Researcher: How does a small helical binder cover a surface where aromatic and aliphatic side chains lie among lysines and arginines? It has to bury the greasy groups without stranding the charged ones. The target is Apoptogenic protein 1, mitochondrial, from Pneumocystis.

Target sequence: MKVLKKIFRGFYGPKLVPYVSKIYPVSNLRYIQYPYDITSPLSVKLHERRKDIFKKSQVFWENNNTLYFRKMEMFYNDVIKKKGVVTDDDMIEFYRDYLKSSRLEMRKHQWWWYRQIFGILIDSFKVWVNNVADHSSFFFHEYRKR

Starting minibinder, 77 residues: SKELIEKLLQLLKDQLEADEPFKSYEKNQEKLADIVGEAYDELSPDETAKVATVALIVMILLFFINDIKGLALMLSN

This is the structural model for those sequences.
Amino acid sequence: MKVLKKIFRGFYGPKLVPYVSKIYPVSNLRYIQYPYDITSPLSVKLHERRKDIFKKSQVFWENNNTLYFRKMEMFYNDVIKKKGVVTDDDMIEFYRDYLKSSRLEMRKHQWWWYRQIFGILIDSFKVWVNNVADHSSFFFHEYRKR
Amino acid sequence: SKELIEKLLQLLKDQLEADEPFKSYEKNQEKLADIVGEAYDELSPDETAKVATVALIVMILLFFINDIKGLALMLSN
Repeated sequence: MKVLKKIFRGFYGPKLVPYVSKIYPVSNLRYIQYPYDITSPLSVKLHERRKDIFKKSQVFWENNNTLYFRKMEMFYNDVIKKKGVVTDDDMIEFYRDYLKSSRLEMRKHQWWWYRQIFGILIDSFKVWVNNVADHSSFFFHEYRKR
Repeated sequence: SKELIEKLLQLLKDQLEADEPFKSYEKNQEKLADIVGEAYDELSPDETAKVATVALIVMILLFFINDIKGLALMLSN
């Protein structure tokens, strides 16, 4: 029982709060920088994976959103030239056409993203379990010396 | 006994509903350790073991909720 209390206290001790970035203006993403143990290979691997996943997501959404707005501007100007006015029905048709044209690339990105999320959750749990195991091993070793 | 277990389960709801998940996580883990300490000091060994078992499960769930909410912050503006 005292071992469990010490495990809970040791594991919950002073911790740094993750840094949350400003919103990146084109992609609308935020980077979250988690504190990590630079001496733990598992913790370093997780840190680098989070950085890589964010970098790749940031590039994808920046490219997609830039293309979307460029195409929307071109469509709007073309309808103005032909009709003199843009209706809600015109913009609905644009949205449908854009979604159709981007469907495959968006589906590939979403599938990649969910795989990365599962990978991060697994890696973060491995780091957490490793920290608990090291803490428990220390207490059992001290107990046996008595 | 039942009261301490209900307090532990309430920590999960508090974490799910928190506006600032990283600060809430730290606070809720502190509360969890305090609840385990109270059980150890005041309850029989059998009842303390039940509370500690639930606390371990809640600690793991708080960890995953916090990690998932962090990922959600990355996606939201």

Modeller: The binder meets that surface mainly with its second and third helices. All the structures here are modelled, so read every effect on binding as a prediction rather than a measurement. Each variant is compared with the parent sequence, meaning the best design up to that point.

Researcher: Does the Glu26Leu variant hold on to the target more tightly?

Modeller: Seemingly not; its predicted grip loosens greatly. Binder Glu26, on helix 2, only grazes target Tyr12, Lys15 and Val17, and with leucine there is no reliable bound arrangement. Losing a negative charge near Lys15 may matter, but such light contacts do not explain so large a drop.

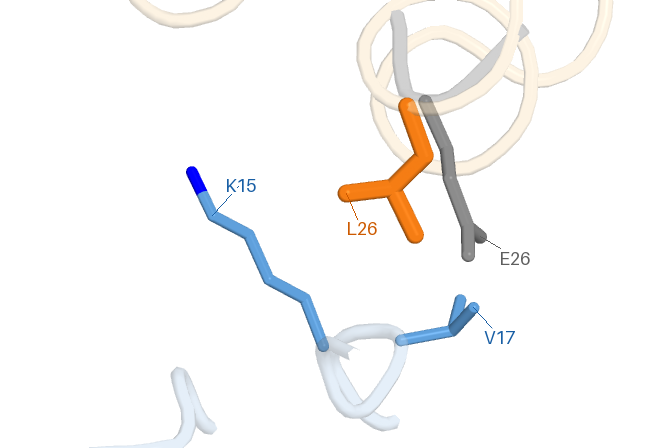
Glu26Leu, laid onto the parent's pose near target Lys15 and Val17, with the old side chain gray, the new one orange and target residues blue. The close-ups each come from a single predicted structure, whose polar contacts are dashed; the text goes by what most predictions agree on, which may be fewer bonds.

Researcher: True or false: Tyr40Glu strengthens binding to the target.

Modeller: True, predicted binding improves. The tyrosine on helix 2 rests against target Met1. Glutamate instead lies along target Lys2, Val3 and Leu4 and hydrogen-bonds to the backbone of Val3, Leu4 and Lys5. It probably caps the start of that helix, where free backbone NH groups suit a carboxylate. Binder Asp34 and Asp41 also gain salt bridges to target Lys5 and Lys2, respectively. The edit joins the parent sequence.

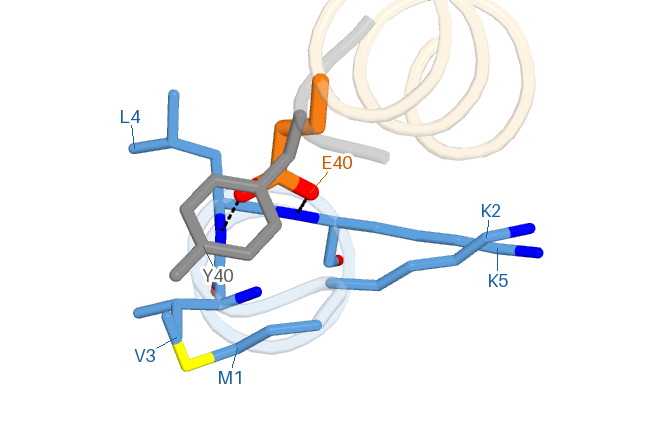
Tyr40Glu beside target Met1 through Lys5.

Researcher: Can you tell me if Phe22Tyr makes this a weaker binder?

Modeller: Yes, a far weaker one in the prediction. Binder Phe22, on helix 2, nestles among target Val17, Pro18, Val20, Ile32 and Tyr34, whereas tyrosine keeps only Pro18. This largely nonpolar pocket seems to have no good place for an added hydroxyl.

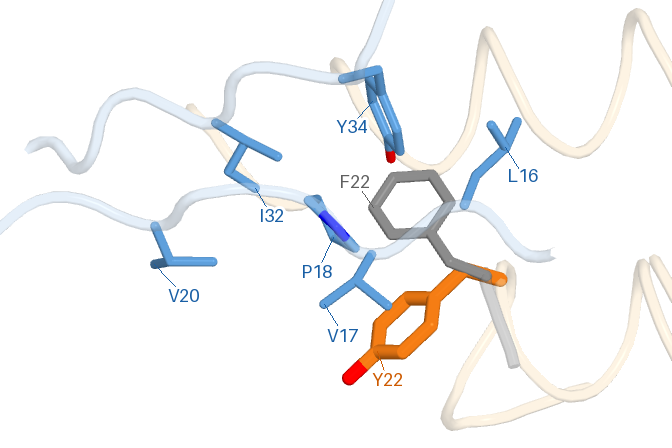
Phe22Tyr with target Val17, Pro18, Val20, Ile32 and Tyr34.

Researcher: If Glu30Trp were made, would binding suffer?

Modeller: No, it is expected to hold steady. On binder helix 2, a salt bridge to target Arg9 gives way to a ring lying against Arg9 and Tyr12. The new packing may simply offset the lost charge pair. The parent sequence keeps Glu30.

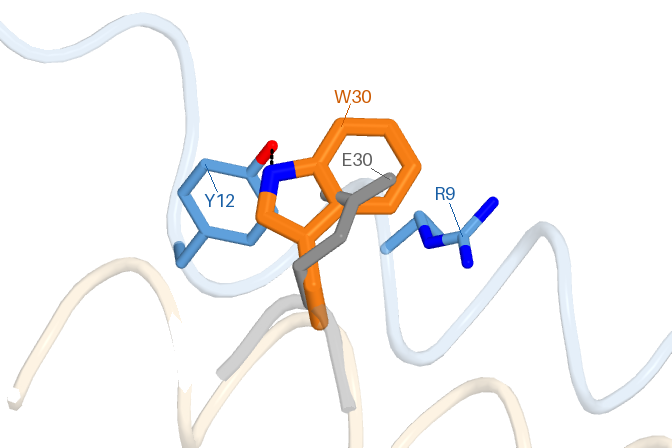
Glu30Trp beside target Arg9 and Tyr12.

Researcher: Does the Glu40Leu variant grip the target more tightly?

Modeller: Seemingly not; its modelled grip loosens. Leucine touches target Met1 and Lys5, but its side chain cannot accept hydrogen bonds from the backbone, and the salt bridges from binder Asp34 and Asp41 disappear. That supports the idea that this spot favors a helix cap over hydrophobic bulk. Glu40 stays.

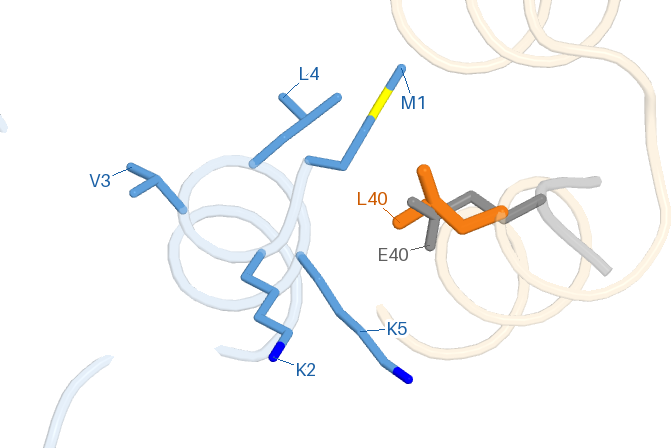
Glu40Leu beside target Met1 through Lys5.

Researcher: True or false: Met74Lys strengthens binding.

Modeller: False; predicted binding gets much weaker. Binder Met74, late in helix 3, lies against target Phe54 and Trp113 and shares a backbone-to-backbone hydrogen bond with Arg30. The lysine variant cannot be placed with confidence, plausibly because burying a charge by those rings is costly.

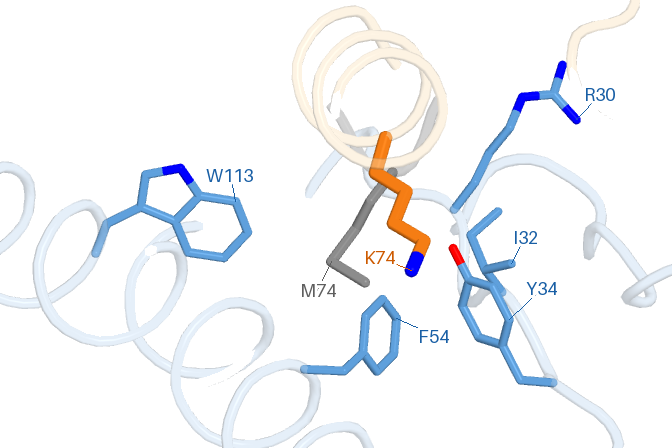
Met74Lys, laid onto the parent's pose, with target Arg30, Phe54 and Trp113.

Researcher: Does Gln29Met make this a weaker binder?

Modeller: Not weaker, just equivalent, as computed. Both side chains reach from helix 2 to lean on target Tyr12, so the amide appears dispensable here. The parent sequence keeps Gln29.

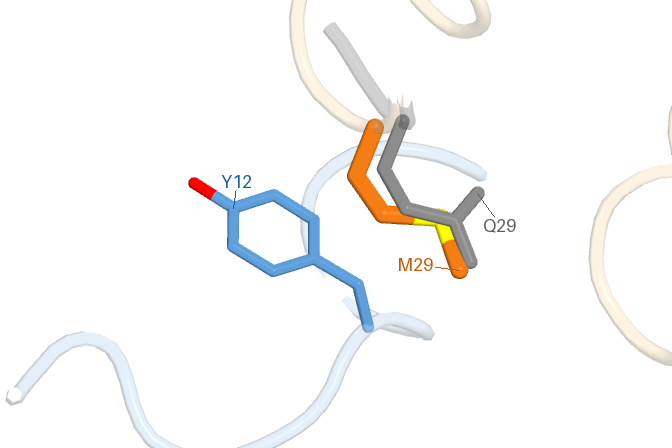
Gln29Met beside target Tyr12.

Researcher: If Leu32Val and Asp67Gln were made together, would binding suffer?

Modeller: No, predicted binding would actually improve a great deal. On helix 2, valine keeps leucine's contact with target Phe8. On helix 3, aspartate has a salt bridge to target Arg50, a hydrogen bond to Ser124 and a contact with Leu121; glutamine hydrogen-bonds to Arg50 and rests against the other two. A longer, neutral side chain may be easier to bury beside Leu121, but neither edit is tried alone, so neither can claim the gain. Both enter the parent sequence.

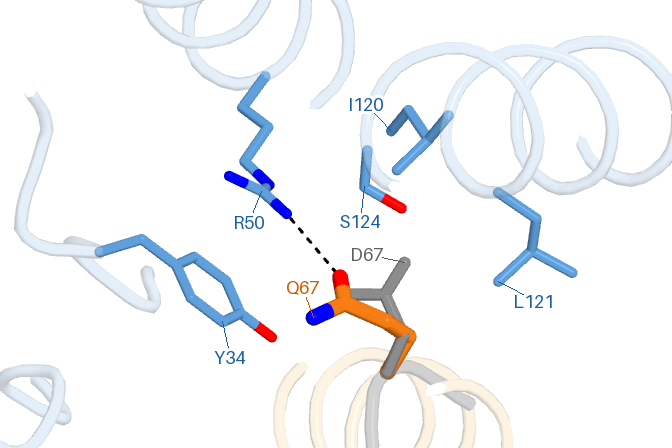
Asp67Gln with target Arg50, Leu121 and Ser124.

Researcher: Does the variant with Phe22Val and Gln67His hold on more tightly?

Modeller: Seemingly not; its predicted grip loosens sharply, and no dependable complex emerges. Valine probably underfills the target pocket around Pro18, and histidine may not reproduce glutamine's hydrogen bond to target Arg50. Their shares of the loss cannot be separated.

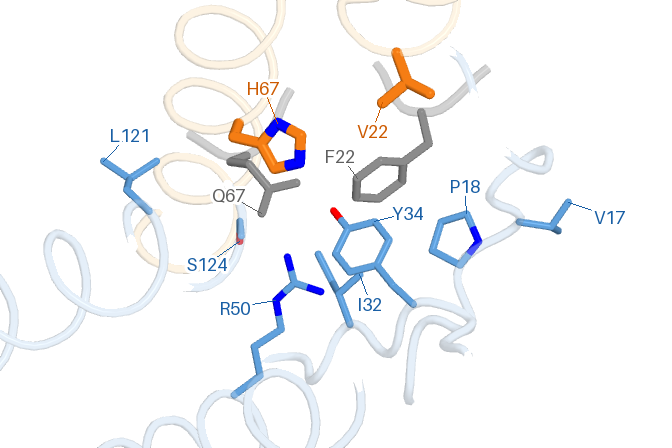
Phe22Val and Gln67His with target Val17, Pro18, Ile32, Tyr34, Arg50, Leu121 and Ser124.

Researcher: True or false: Tyr25Ala with Met74Gln strengthens binding.

Modeller: False; computed binding gets far weaker. Binder Tyr25, on helix 2, only brushes target Trp128, and alanine makes no lasting contact. Glutamine at 74 keeps the backbone bond to target Arg30 but leaves Phe54 and Trp113 for Ile32. As with lysine, polarity there may be the trouble, though removing the tyrosine could also contribute.

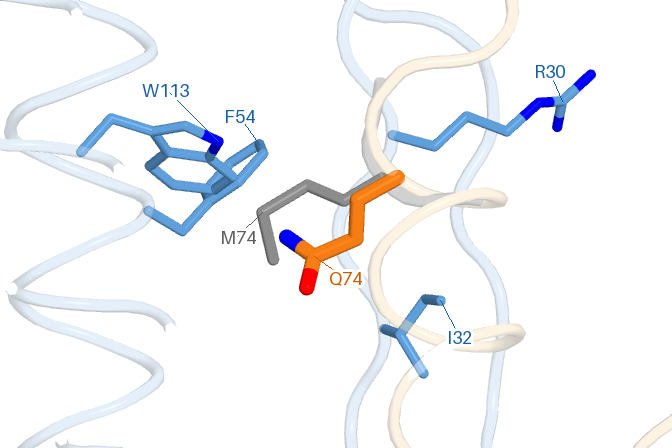
Met74Gln with target Arg30, Ile32, Phe54 and Trp113.

Researcher: Can you tell me if Gln29Met with Phe63Ile makes a weaker binder?

Modeller: Yes, a much weaker one is predicted. Methionine again touches target Tyr12. Binder Phe63, on helix 3, spans target Ser124, Phe125 and Trp128, while isoleucine reaches only Trp128. Since Gln29Met alone is neutral in an earlier parent sequence, the missing ring is the likelier cause.

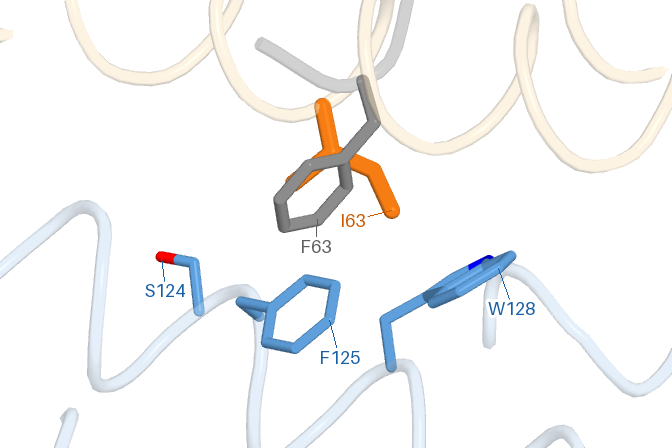
Phe63Ile with target Ser124, Phe125 and Trp128.

Researcher: If Gln67Thr were made, would binding suffer?

Modeller: Yes, predicted binding would suffer badly. Threonine keeps target Leu121 but loses the hydrogen bond to Arg50 and the contact with Ser124. Being neutral and polar is apparently not enough; the short, branched side chain seems to lack the reach.

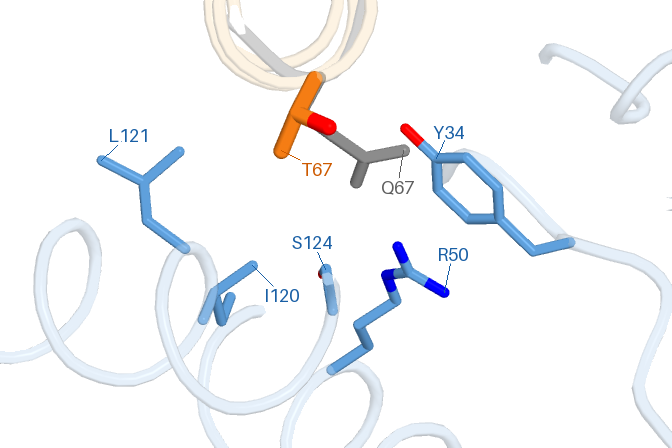
Gln67Thr with target Arg50, Leu121 and Ser124.

Researcher: Does the Ala55Trp variant hold the target more tightly?

Modeller: Seemingly not; its computed grip loosens. Binder Ala55, on helix 3, sits against target Phe8. Tryptophan adds target Phe11, but binder Val32 and Ala33 lose Phe8, and Glu26 loses target Lys15. The large ring may crowd helix 2 away from the surface.

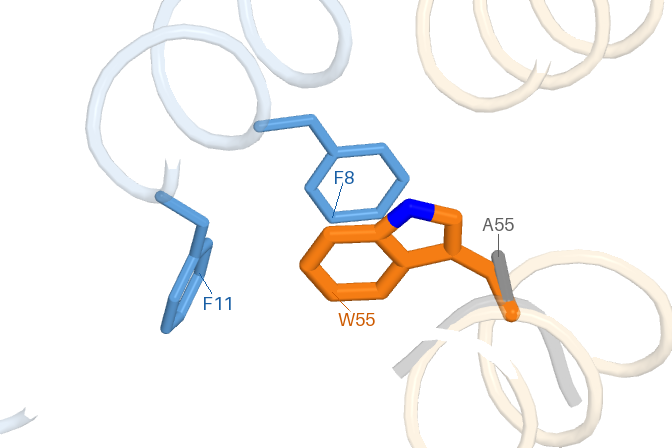
Ala55Trp beside target Phe8 and Phe11.

Researcher: True or false: Leu75Phe strengthens binding.

Modeller: True, modelled binding improves. At the end of helix 3, leucine touches only target Trp113, whereas phenylalanine reaches both Trp113 and Leu29. Nearby, binder Leu73 gains target Ile32, and binder Ser76 forms hydrogen bonds to target Arg30. The broader ring may seat this end better, outweighing the helix 2 contacts lost with target Lys15 and Phe8. The edit joins the parent sequence.

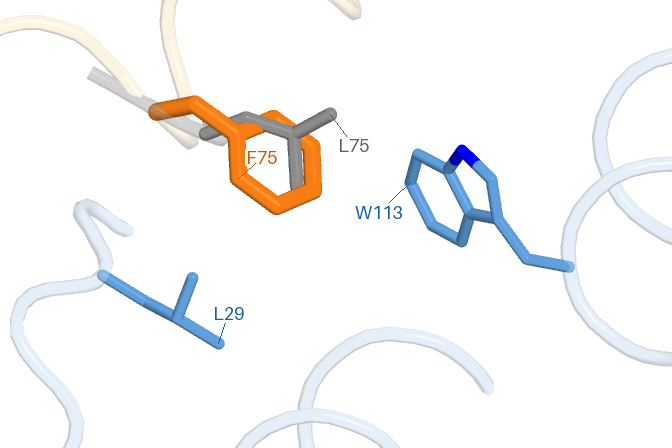
Leu75Phe beside target Leu29 and Trp113.

Researcher: Does Val36Ala make this a weaker binder?

Modeller: Not weaker, just equivalent in the prediction. From helix 2, alanine still meets target Leu4 and Phe8. Binder Ala52 gains Leu4, while Met59 loses Phe8 and Glu40 loses its bond to the backbone of target Lys5. Small adjustments like these may cancel out. Val36 stays.

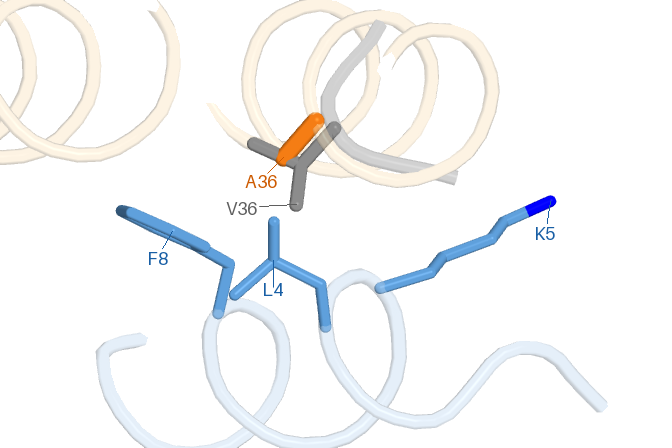
Val36Ala with target Leu4, Lys5 and Phe8.

Researcher: If Gln29Thr and Leu73Lys were made, would binding suffer?

Modeller: Yes, it is expected to suffer severely. Threonine still touches target Tyr12, but binder positions 29 and 30 lose their backbone hydrogen bonds with it. On helix 3, lysine scarcely reaches target Ile32, where leucine rests, and binder Ser76 loses its bonds to target Arg30. Contacts erode near both edits, so either could be responsible.

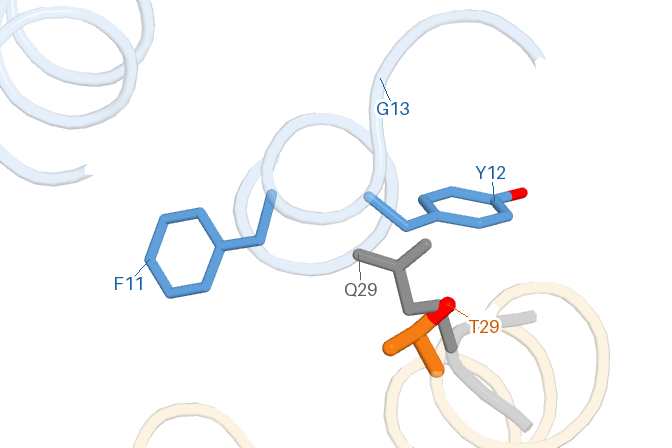
Gln29Thr with target Phe11, Tyr12 and Gly13.

Researcher: Does the Phe22Leu variant hold on more tightly?

Modeller: Seemingly not; its predicted grip is far looser. Leucine keeps target Pro18 and Tyr34 but gives up Val17 and Ile32, and the backbone hydrogen bonds with target Tyr12 also go. Hydrophobicity alone seems insufficient in a pocket shaped for a flat ring.

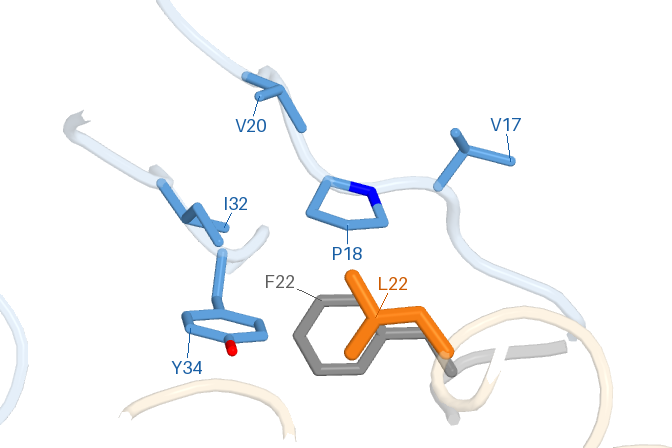
Phe22Leu with target Val17, Pro18, Val20, Ile32 and Tyr34.

Researcher: Which design comes out best overall?

Modeller: The one carrying Leu32Val, Tyr40Glu, Asp67Gln and Leu75Phe. It is predicted to bind far better than the start, and its interface is modelled with confidence.

Final sequence: SKELIEKLLQLLKDQLEADEPFKSYEKNQEKVADIVGEAEDELSPDETAKVATVALIVMILLFFINQIKGLALMFSN

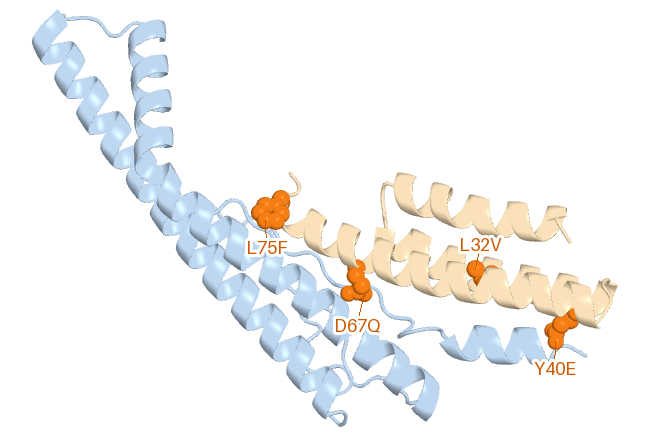
The final complex, with the target pale blue, the binder pale orange and side chains that differ from the start as orange spheres.

Researcher: What does this target want from a binder?

Modeller: The predictions favor closely fitted nonpolar side chains. Binder Phe22 fills the pocket of target Val17, Pro18, Ile32 and Tyr34, where both tyrosine and leucine fare much worse. Binder Met74 and Phe75 cover target Phe54, Trp113 and Leu29. Binder Phe63 probably needs its ring against target Phe125 and Trp128, although that evidence comes from paired edits.

They also favor well-placed polar groups: glutamate at binder position 40 for the exposed backbone of the target's first helix, and glutamine at 67, which arrives together with Val32, to reach target Arg50. Binder positions 29, 30 and 36 appear more forgiving, accepting methionine, tryptophan and alanine, respectively.

On the binder, the predictions argue against lysine at 74, bulk at 55, threonine at 67, and leucine in place of Glu26 or Glu40. Judge each edit by its neighbors too, since a side chain can gain a contact while the rest of the interface loses more.